# Computed Effects of Sequential Replacements in an Antibody Fv Directed at a Bacterial Polyketide Cyclase

## Target, site and starting sequence

The target was a polyketide cyclase from the Bacteroidota/Chlorobiota group; the sequence studied may be one domain of the protein.

Target sequence: MNKSIKTEIIINASKEKVWNILTDFHNYPTWNPFIISIEGKLGKGEKLRNTLLSAGKKFVFKPAILSVVSYQYFDWLGRLFIPGIFDGHNSFEIDELSSYQVRLLHSEHFSGILSTYILKKIGNDTRNNFVSMNQAVKALAENKN

The binder was an antibody Fv, a heavy and a light variable domain.

Starting Fv sequence: VH: DVQLQESGPSLVKPSQTLSLTCSVTGDDVDNVFLSWIRKFPGNRLEYMGYVFGDILEIYNPSLKSRISITRDTSKNQYYLDLNSVTTEDTATYYCANMETLYWGQGTLVTVSA VL: DIVLTQSPATLSVTPGNSVSLSCRASQSVGSFLHWYQQKSHESPRLLIKAASTRASGIPSRFSGSGSGTDFTLSINSVETEDFGMYFCQQVGSVLVTFGGGTKLEIK

Predicted starting complex, target first:
Amino acid sequence: MNKSIKTEIIINASKEKVWNILTDFHNYPTWNPFIISIEGKLGKGEKLRNTLLSAGKKFVFKPAILSVVSYQYFDWLGRLFIPGIFDGHNSFEIDELSSYQVRLLHSEHFSGILSTYILKKIGNDTRNNFVSMNQAVKALAENKN
Amino acid sequence: DVQLQESGPSLVKPSQTLSLTCSVTGDDVDNVFLSWIRKFPGNRLEYMGYVFGDILEIYNPSLKSRISITRDTSKNQYYLDLNSVTTEDTATYYCANMETLYWGQGTLVTVSA
Amino acid sequence: DIVLTQSPATLSVTPGNSVSLSCRASQSVGSFLHWYQQKSHESPRLLIKAASTRASGIPSRFSGSGSGTDFTLSINSVETEDFGMYFCQQVGSVLVTFGGGTKLEIK
């Protein structure tokens, strides 16, 4: 039972600026309407503690980073219970269109025994949260100061 | 880590509602995967249900019309309500964390006239 | 519901000998099966998670194996502290279920 949420946004900023916003985990509370905090370091195998805000409720998700390709891509994989019950593979990909414009691809693939049940409850809200986060990255990246 | 402690009455009369509390303490208590499990006389275990925030609420179908699991986030407490009990509901009741697989100490509830 | 059948129901053993406890599922649960020990007047204690991964603090004489429908808990050189009930639990479906248990007792 495989489900994916795929979102994208065009950002009129350099890949370096978008990358720096996405990877400055310490500053997530100042701008991110969905992932309101990330504790941990950017690096393959590093475990994070992500606090999410959805529909006024907080919950904590503890993924591990799978890969990091500077200025281009990073992803993480989180699980509920044990691997295979409810797994979420989240990725950020920066597609450079020019020196001053990128396409940000923000995706998550859900799998596991509970995935269909959980996504029936939260799938639309999760998509809306991705869109809101993408808009916040765009707004921050396009701010000259 | 999260710690779990069950509390509530040890004796309930038939046809009443059995109400138990699971108190949760420790790190990161806001989004615990909380379950209730009971052990009958004769050592049979029954998984009653589990919840995760407002997202997930799964009950054993044999109990679905009688069971409710709720929480009070201000007190870090989860509640089990089991309606219309009979003597067959006599058991030791446990709350357990679905993620860490740690169980509370358990509380024996006897249903008797 | 996925039915878990544990056998034998009671196993008598002299300390020092090795034993194997069986748990069979009515349908495949992949590797999503846990083993617990429960001694009198105690809560269940996790021994093995996900069929074969020993929980923190569990002695190496305990091991788990199997996948799909057939699972085994092995105890090498049983010690007197090992006597009690053993339960398997499947989490391979939305509705979680337990086996009927195996009582391990001194011969």

Residues were numbered sequentially along each chain. The site on the target was largely nonpolar. It combined strand residues K57, K58, F59 and L80, loop residues F81, I82, P83, G84, I85, I113 and L114, and helix residues Y117, I118, K121 and I122. K57, K58 and K121 gave it positive charge at the edges.

In the starting Fv, the second heavy-chain loop (CDR-H2) supplied most of the contacts. Heavy F52 and I55 lay against target F59, heavy D54 formed a salt bridge with K57, and heavy L56 and I58 met Y117. The light chain contributed F32, near P83, G84 and I113, and V94, against L114.

Structures and binding effects alike were computed with a structure prediction model that scored each interface; nothing was measured. Each candidate was compared with the parent sequence, meaning the best design up to that point.

## Heavy L56→F/I58→R with light G92→R

Heavy L56 packed against target L114 and Y117, and heavy I58 against Y117. Light G92, in CDR-L3, only grazed I113. For this triple replacement, the model expected binding to fall sharply, and the parent sequence was retained. No trustworthy placement emerged for the new side chains. Two added arginines, bulky and charged, probably suited these nonpolar surroundings poorly, though the larger F56 could also have contributed.

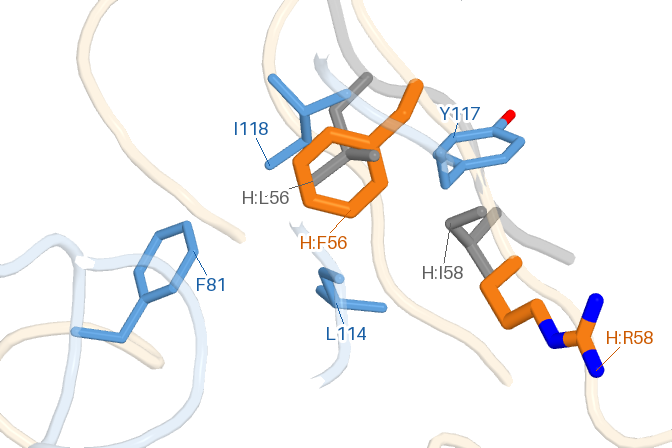
Heavy L56→F and I58→R near target F81, L114, Y117 and I118, with the old side chains in gray, the new ones in orange and the target in blue. Dashes in these pictures mark polar contacts in a single prediction; the description keeps to bonds found in a majority of the models.

## Heavy L56→I/E99→Y

Heavy L56 was replaced again, this time by its isomer. Heavy E99, in CDR-H3, made only slight contact with target F81. The variant's affinity for the target was estimated to be close to that of the parent sequence, which therefore stayed in place. In the model, I56 touched F81, Y117 and I118 but no longer L114, while Y99 reached F81 and I82. The added contacts brought no clear predicted gain, and the contacts alone did not explain why.

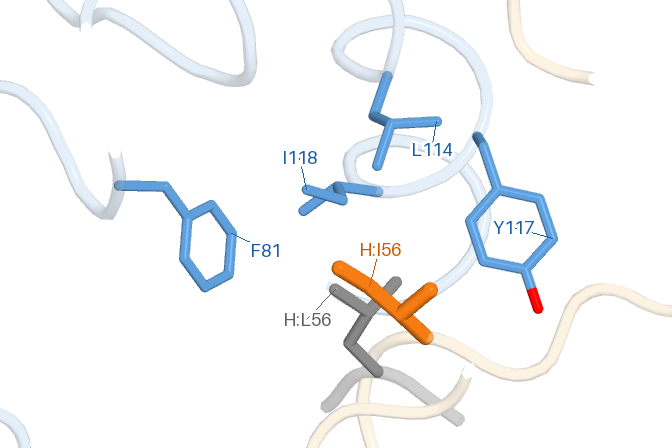
Heavy L56→I beside target F81, L114, Y117 and I118.

## Heavy N31→H with light F32→R/G92→P

Heavy N31, in CDR-H1, lightly touched target K58. Light F32, in CDR-L1, packed on P83, G84 and I113, and light G92 sat at the margin of I113. A change was made at all three positions, and the predicted outcome for binding was a steep decline; the parent sequence was unchanged. The model reached no dependable pose. Exchanging an aromatic ring for a charged arginine beside nonpolar residues was a plausible cause, but the three replacements were not separated.

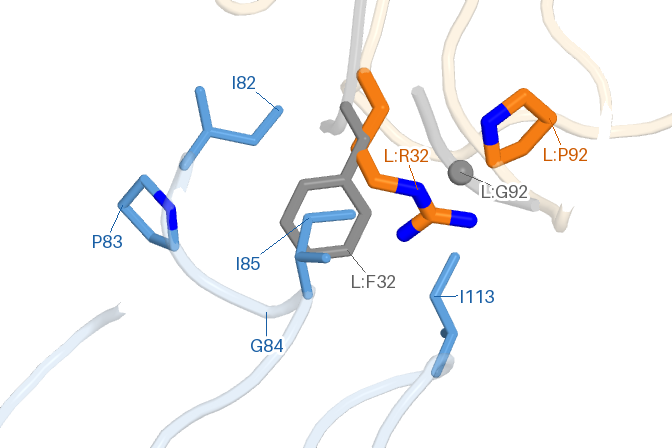
Light F32→R and G92→P near target I82, P83, G84, I85 and I113.

## Heavy F33→V/E99→Y

Heavy F33, in CDR-H1, packed on target F81, which heavy E99 barely met. The interaction made by this variant was predicted to gain strength over the parent sequence, and the candidate became the new parent. The smaller V33 still packed on F81, while Y99 covered F81, I82 and I85. An aromatic side chain probably suited this nonpolar patch better than a charged glutamate, although the share owed to V33 could not be isolated.

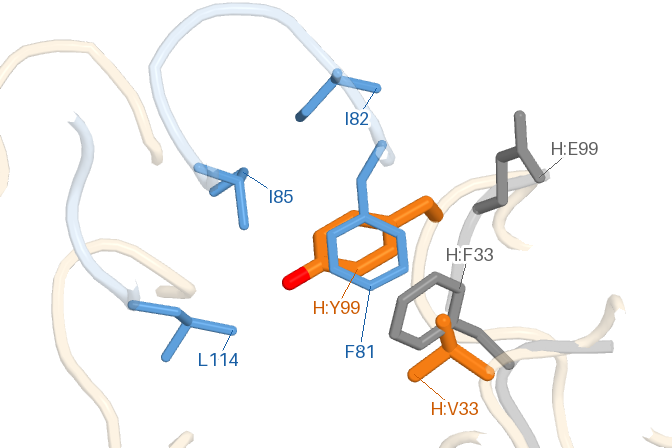
Heavy F33→V and E99→Y near target F81, I82, I85 and L114, with the old binder laid onto the new pose.

## Heavy D54→W/L56→I with light V91→I

Heavy D54 held its salt bridge with target K57. In the current parent, heavy L56 packed on F81, L114, Y117 and I118, and light V91, in CDR-L3, lightly touched I85 and I113. The annotation for this triple replacement was affinity-enhancing, as a prediction, and all three changes entered the parent sequence. W54 packed on K57 and I122, I56 kept F81, Y117 and I118, and I91 added a faint contact with I82. The large tryptophan may have more than compensated for the lost salt bridge by covering more nonpolar surface.

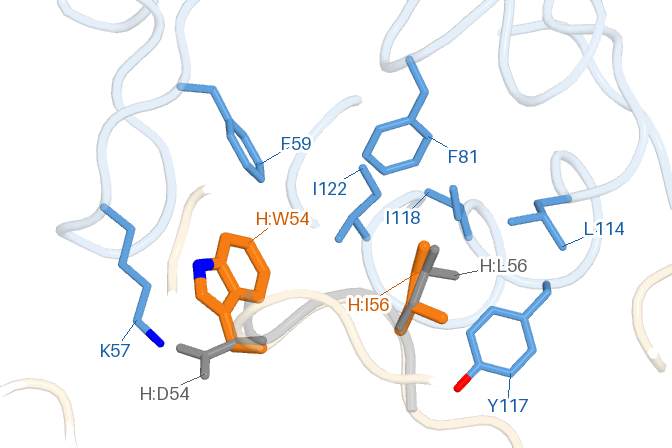
Heavy D54→W and L56→I near target K57, F59, F81, L114, Y117, I118 and I122.

## Heavy W54→K/E57→Y with light V94→D

Heavy W54 now packed on target K57 and I122, heavy E57 made a hydrogen bond to Y117 through its own backbone, and light V94 packed on L114. With these replacements, the binder was predicted to hold the target far less firmly, so the parent sequence stood. None of the new side chains could be placed with confidence. K54 would have set like charge near K57, and D94 would have set a charge against leucine; either could have contributed.

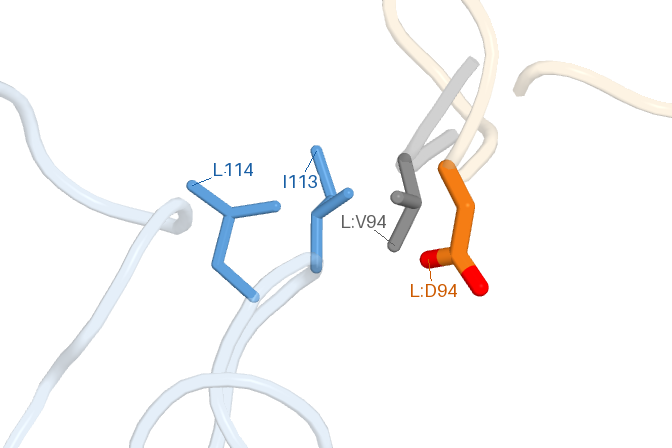
Light V94→D near target I113 and L114, with the variant laid onto the earlier design's pose.

## Heavy E57→M/Y99→K

Heavy E57 offered the backbone hydrogen bond to target Y117, and heavy Y99 packed on F81, I82 and I85. For this pair, the model expected binding to fall, and the parent sequence was kept. M57 preserved the backbone bond, but K99 packed on L80 instead of the three former partners. Heavy F52 also lost F81, while heavy W54 gained S54 and light I91 packed more fully on I82 and I85. Loss of the aromatic ring at position 99 was a likely contributor.

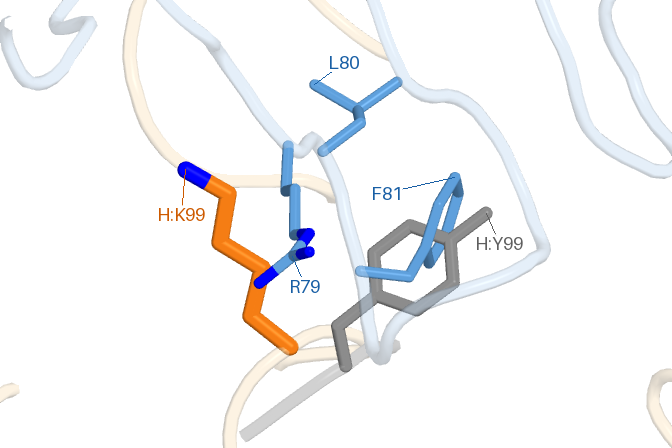
Heavy Y99→K near target R79, L80 and F81, with the old binder laid onto the new pose.

## Light F32→E/G92→D

Light F32 now packed on target G84, I85 and I113, with light G92 at the edge of I113. The variant's affinity was estimated to be much lower than that of the parent sequence, which was not replaced. No reliable pose was obtained. Both replacements introduced negative charge beside isoleucines, a probable mismatch, and the first also removed an aromatic ring.

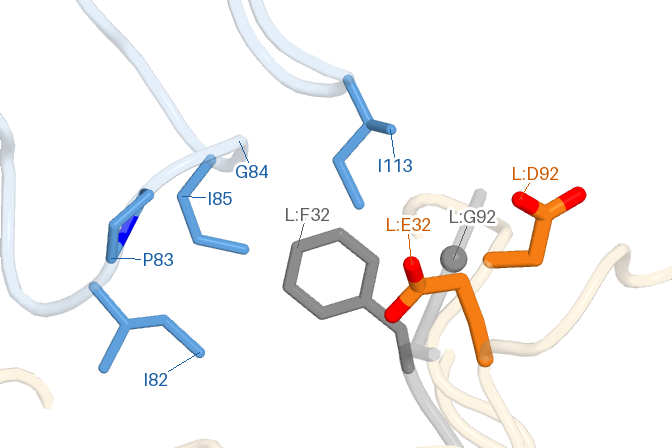
Light F32→E and G92→D near target I82, P83, G84, I85 and I113.

## Heavy V33→W/Y50→V with light G92→Q

Heavy V33 packed on target F81, heavy Y50, in CDR-H2, brushed L114, and light G92 brushed I113. A change was made at each, and the predicted outcome was a marked decline that left the parent sequence as it was. The model gave no settled arrangement. The much larger tryptophan may have been hard to accommodate, but the effect could not be assigned to one position.

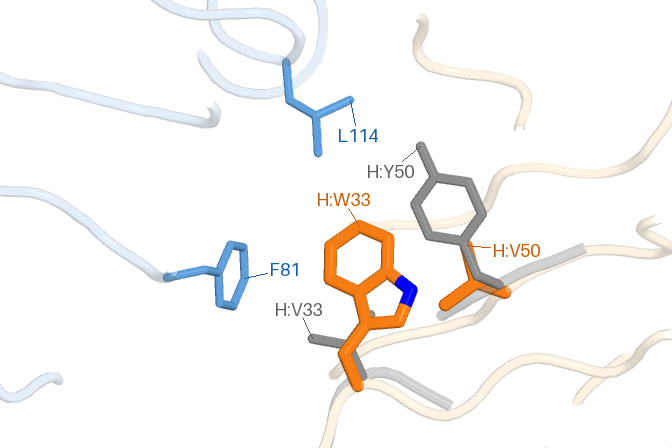
Heavy V33→W and Y50→V near target F81 and L114, with the variant laid onto the earlier design's pose.

## Heavy Y50→R/I55→M with light F32→P

Heavy Y50 had its slight contact with target L114, heavy I55 packed on F59 and I118, and light F32 packed on G84, I85 and I113. The interaction made by this variant was predicted to lose much of its strength against the parent sequence, which remained the reference. Its pose was too uncertain to interpret. Loss of the ring at light position 32 and the new charge at heavy position 50 were both possible causes.

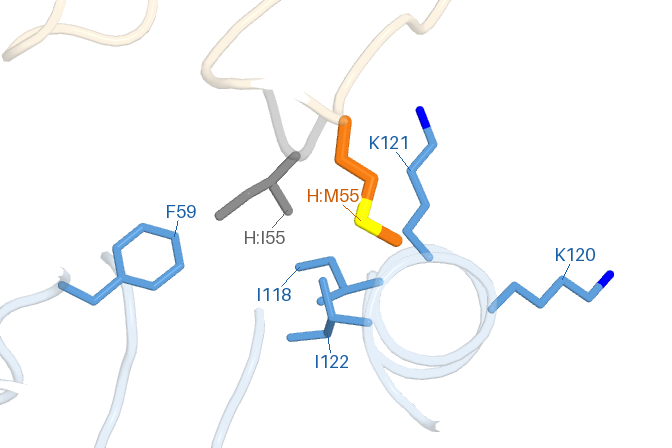
Heavy I55→M near target F59, I118, K120, K121 and I122, with the variant laid onto the earlier design's pose.

## Heavy Y99→F with light F32→M

Heavy Y99 packed on target F81, I82 and I85, and light F32 on G84, I85 and I113. The annotation for this pair was affinity-reducing, again as a prediction, and the parent sequence was retained. F99 kept F81 and I85 but lost I82; M32 kept only I85. The reduced contact at both positions was consistent with the result, without showing which mattered more.

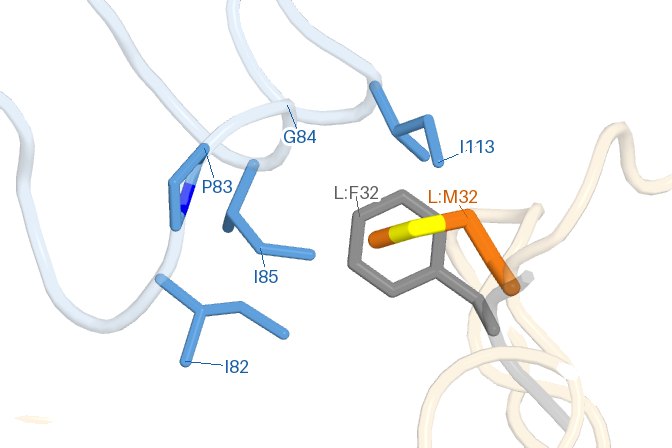
Light F32→M near target I82, P83, G84, I85 and I113.

## Heavy E57→L with light G92→T

Heavy E57 made its backbone hydrogen bond to target Y117, and light G92 lightly touched I113. With both replaced, the binder was predicted to hold the target much less firmly, and the parent sequence did not change. Yet L57 kept the backbone bond and T92 kept the slight contact. The one recorded loss was light V94 against L114, which seemed too small to explain so large a drop.

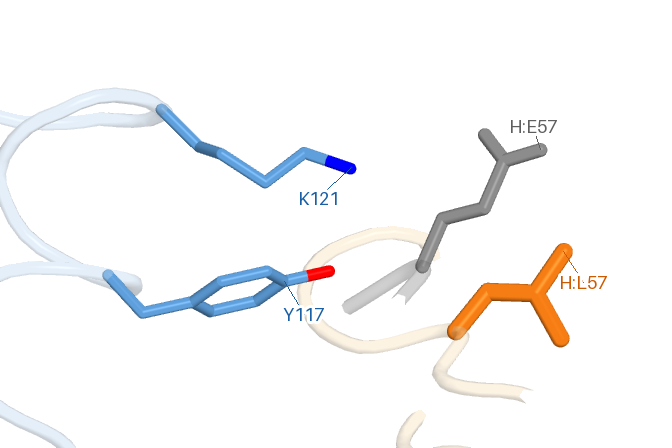
Heavy E57→L near target Y117 and K121.

## Heavy F52→Y/I56→L/Y99→E

Heavy F52 packed on target F59 and F81, heavy I56 on F81, Y117 and I118, and heavy Y99 on F81, I82 and I85. For this candidate, the model expected binding to fall steeply, so the parent sequence was kept. Y52 packed on L80 alone, L56 regained L114 while keeping its other partners, and E99 retained only F81. Returning a charged glutamate to the nonpolar patch was a probable contributor.

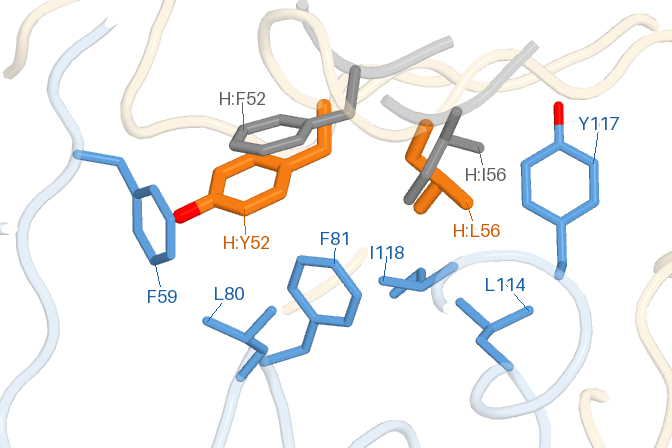
Heavy F52→Y and I56→L near target F59, L80, F81, L114, Y117 and I118.

## Heavy F52→Y/G53→L with light L95→H

Heavy F52 was replaced by tyrosine again, from its contacts with target F59 and F81. Neither heavy G53 nor light L95 had a steady target contact. The variant's affinity was estimated to be higher than that of the parent sequence, and the candidate took over as parent. Y52 packed on F59, L80 and F81, and L53 packed on F59, whereas H95 still made no steady contact. Heavy I56 lost Y117 and light F32 lost I85. The added nonpolar contact from L53 probably helped, though no variant tested it alone.

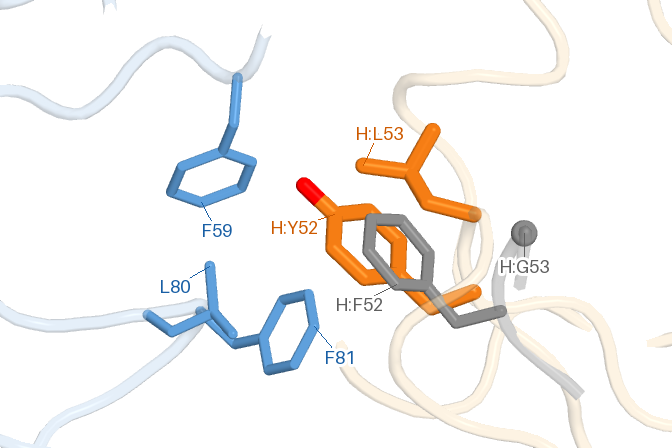
Heavy F52→Y and G53→L near target F59, L80 and F81.

## Heavy Y52→D/Y99→M with light I91→Q

Heavy Y52 packed on target F59, L80 and F81, heavy Y99 on F81, I82 and I85, and light I91 lightly touched I82 and I113. A change was made at all three, and the predicted outcome was a severe decline; the parent sequence stood. The whole pose shifted. D52 hardly met L80, M99 packed on L80 and F81, and Q91 packed on I85. New contacts included a salt bridge from heavy D28 to R49, but heavy W54 lost K57, I56 lost F81, and the E57 backbone bond disappeared. An acid at position 52, among nonpolar residues, may have favored the shift.

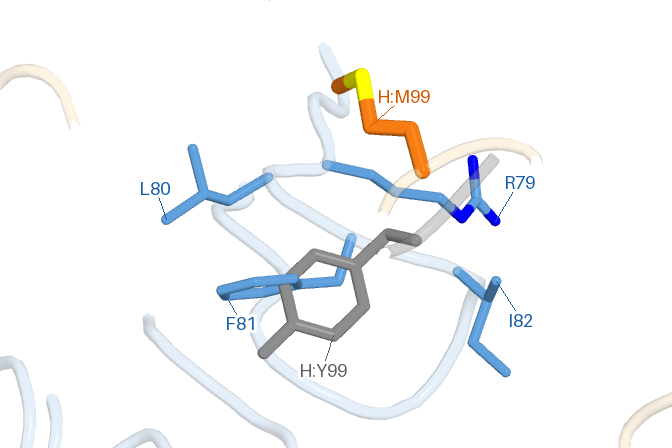
Heavy Y99→M near target R79, L80, F81 and I82, with the old binder laid onto the new pose.

## Final sequence

The best design overall was the parent sequence established by heavy F52→Y/G53→L with light L95→H. It also carried heavy F33→V, D54→W, L56→I and E99→Y, and light V91→I. It was predicted to bind far better than the starting Fv, with a confidently modelled interface.

Final Fv sequence: VH: DVQLQESGPSLVKPSQTLSLTCSVTGDDVDNVVLSWIRKFPGNRLEYMGYVYLWIIEIYNPSLKSRISITRDTSKNQYYLDLNSVTTEDTATYYCANMYTLYWGQGTLVTVSA VL: DIVLTQSPATLSVTPGNSVSLSCRASQSVGSFLHWYQQKSHESPRLLIKAASTRASGIPSRFSGSGSGTDFTLSINSVETEDFGMYFCQQIGSVHVTFGGGTKLEIK

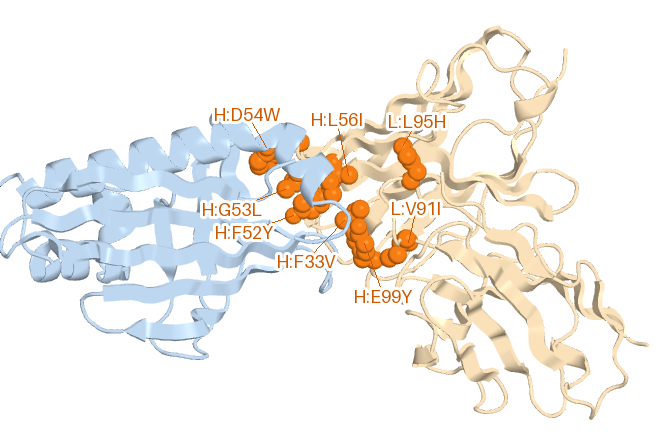
The whole final complex, with the target in pale blue, the binder in pale orange and the side chains that differ from the start as orange spheres.

## What this target wanted from a binder

The predictions favored a broad nonpolar and aromatic surface, built mainly by CDR-H2 around target F59, F81 and I118. At heavy positions 52 to 56, the best design placed Y, L, W, I and I. Tyrosine at 52 appeared in both a losing and a winning combination, so its value depended on its companions or remained unresolved. Isoleucine and leucine were both workable at 56, while phenylalanine appeared only in a failed combination.

Heavy position 99 favored tyrosine over F81, I82 and I85. Combinations carrying K, F, E or M there were all predicted to be weaker. Heavy position 33 accepted a small valine against F81. Heavy E57 was best left alone: M and L kept its backbone bond to Y117, yet their combinations still scored worse.

On the light chain, the predictions favored phenylalanine at 32, near G84 and I113, and valine at 94, against L114. Glycine at 92 was never replaced successfully, whether by R, P, D, Q or T, although other changes always accompanied it.

The main thing to avoid appeared to be charge facing the nonpolar center of the site. Even at its edge, tryptophan near K57 belonged to a better predicted combination than the original aspartate salt bridge. Because replacements were always made together, these preferences remain inferences about positions, not measured effects of single residues.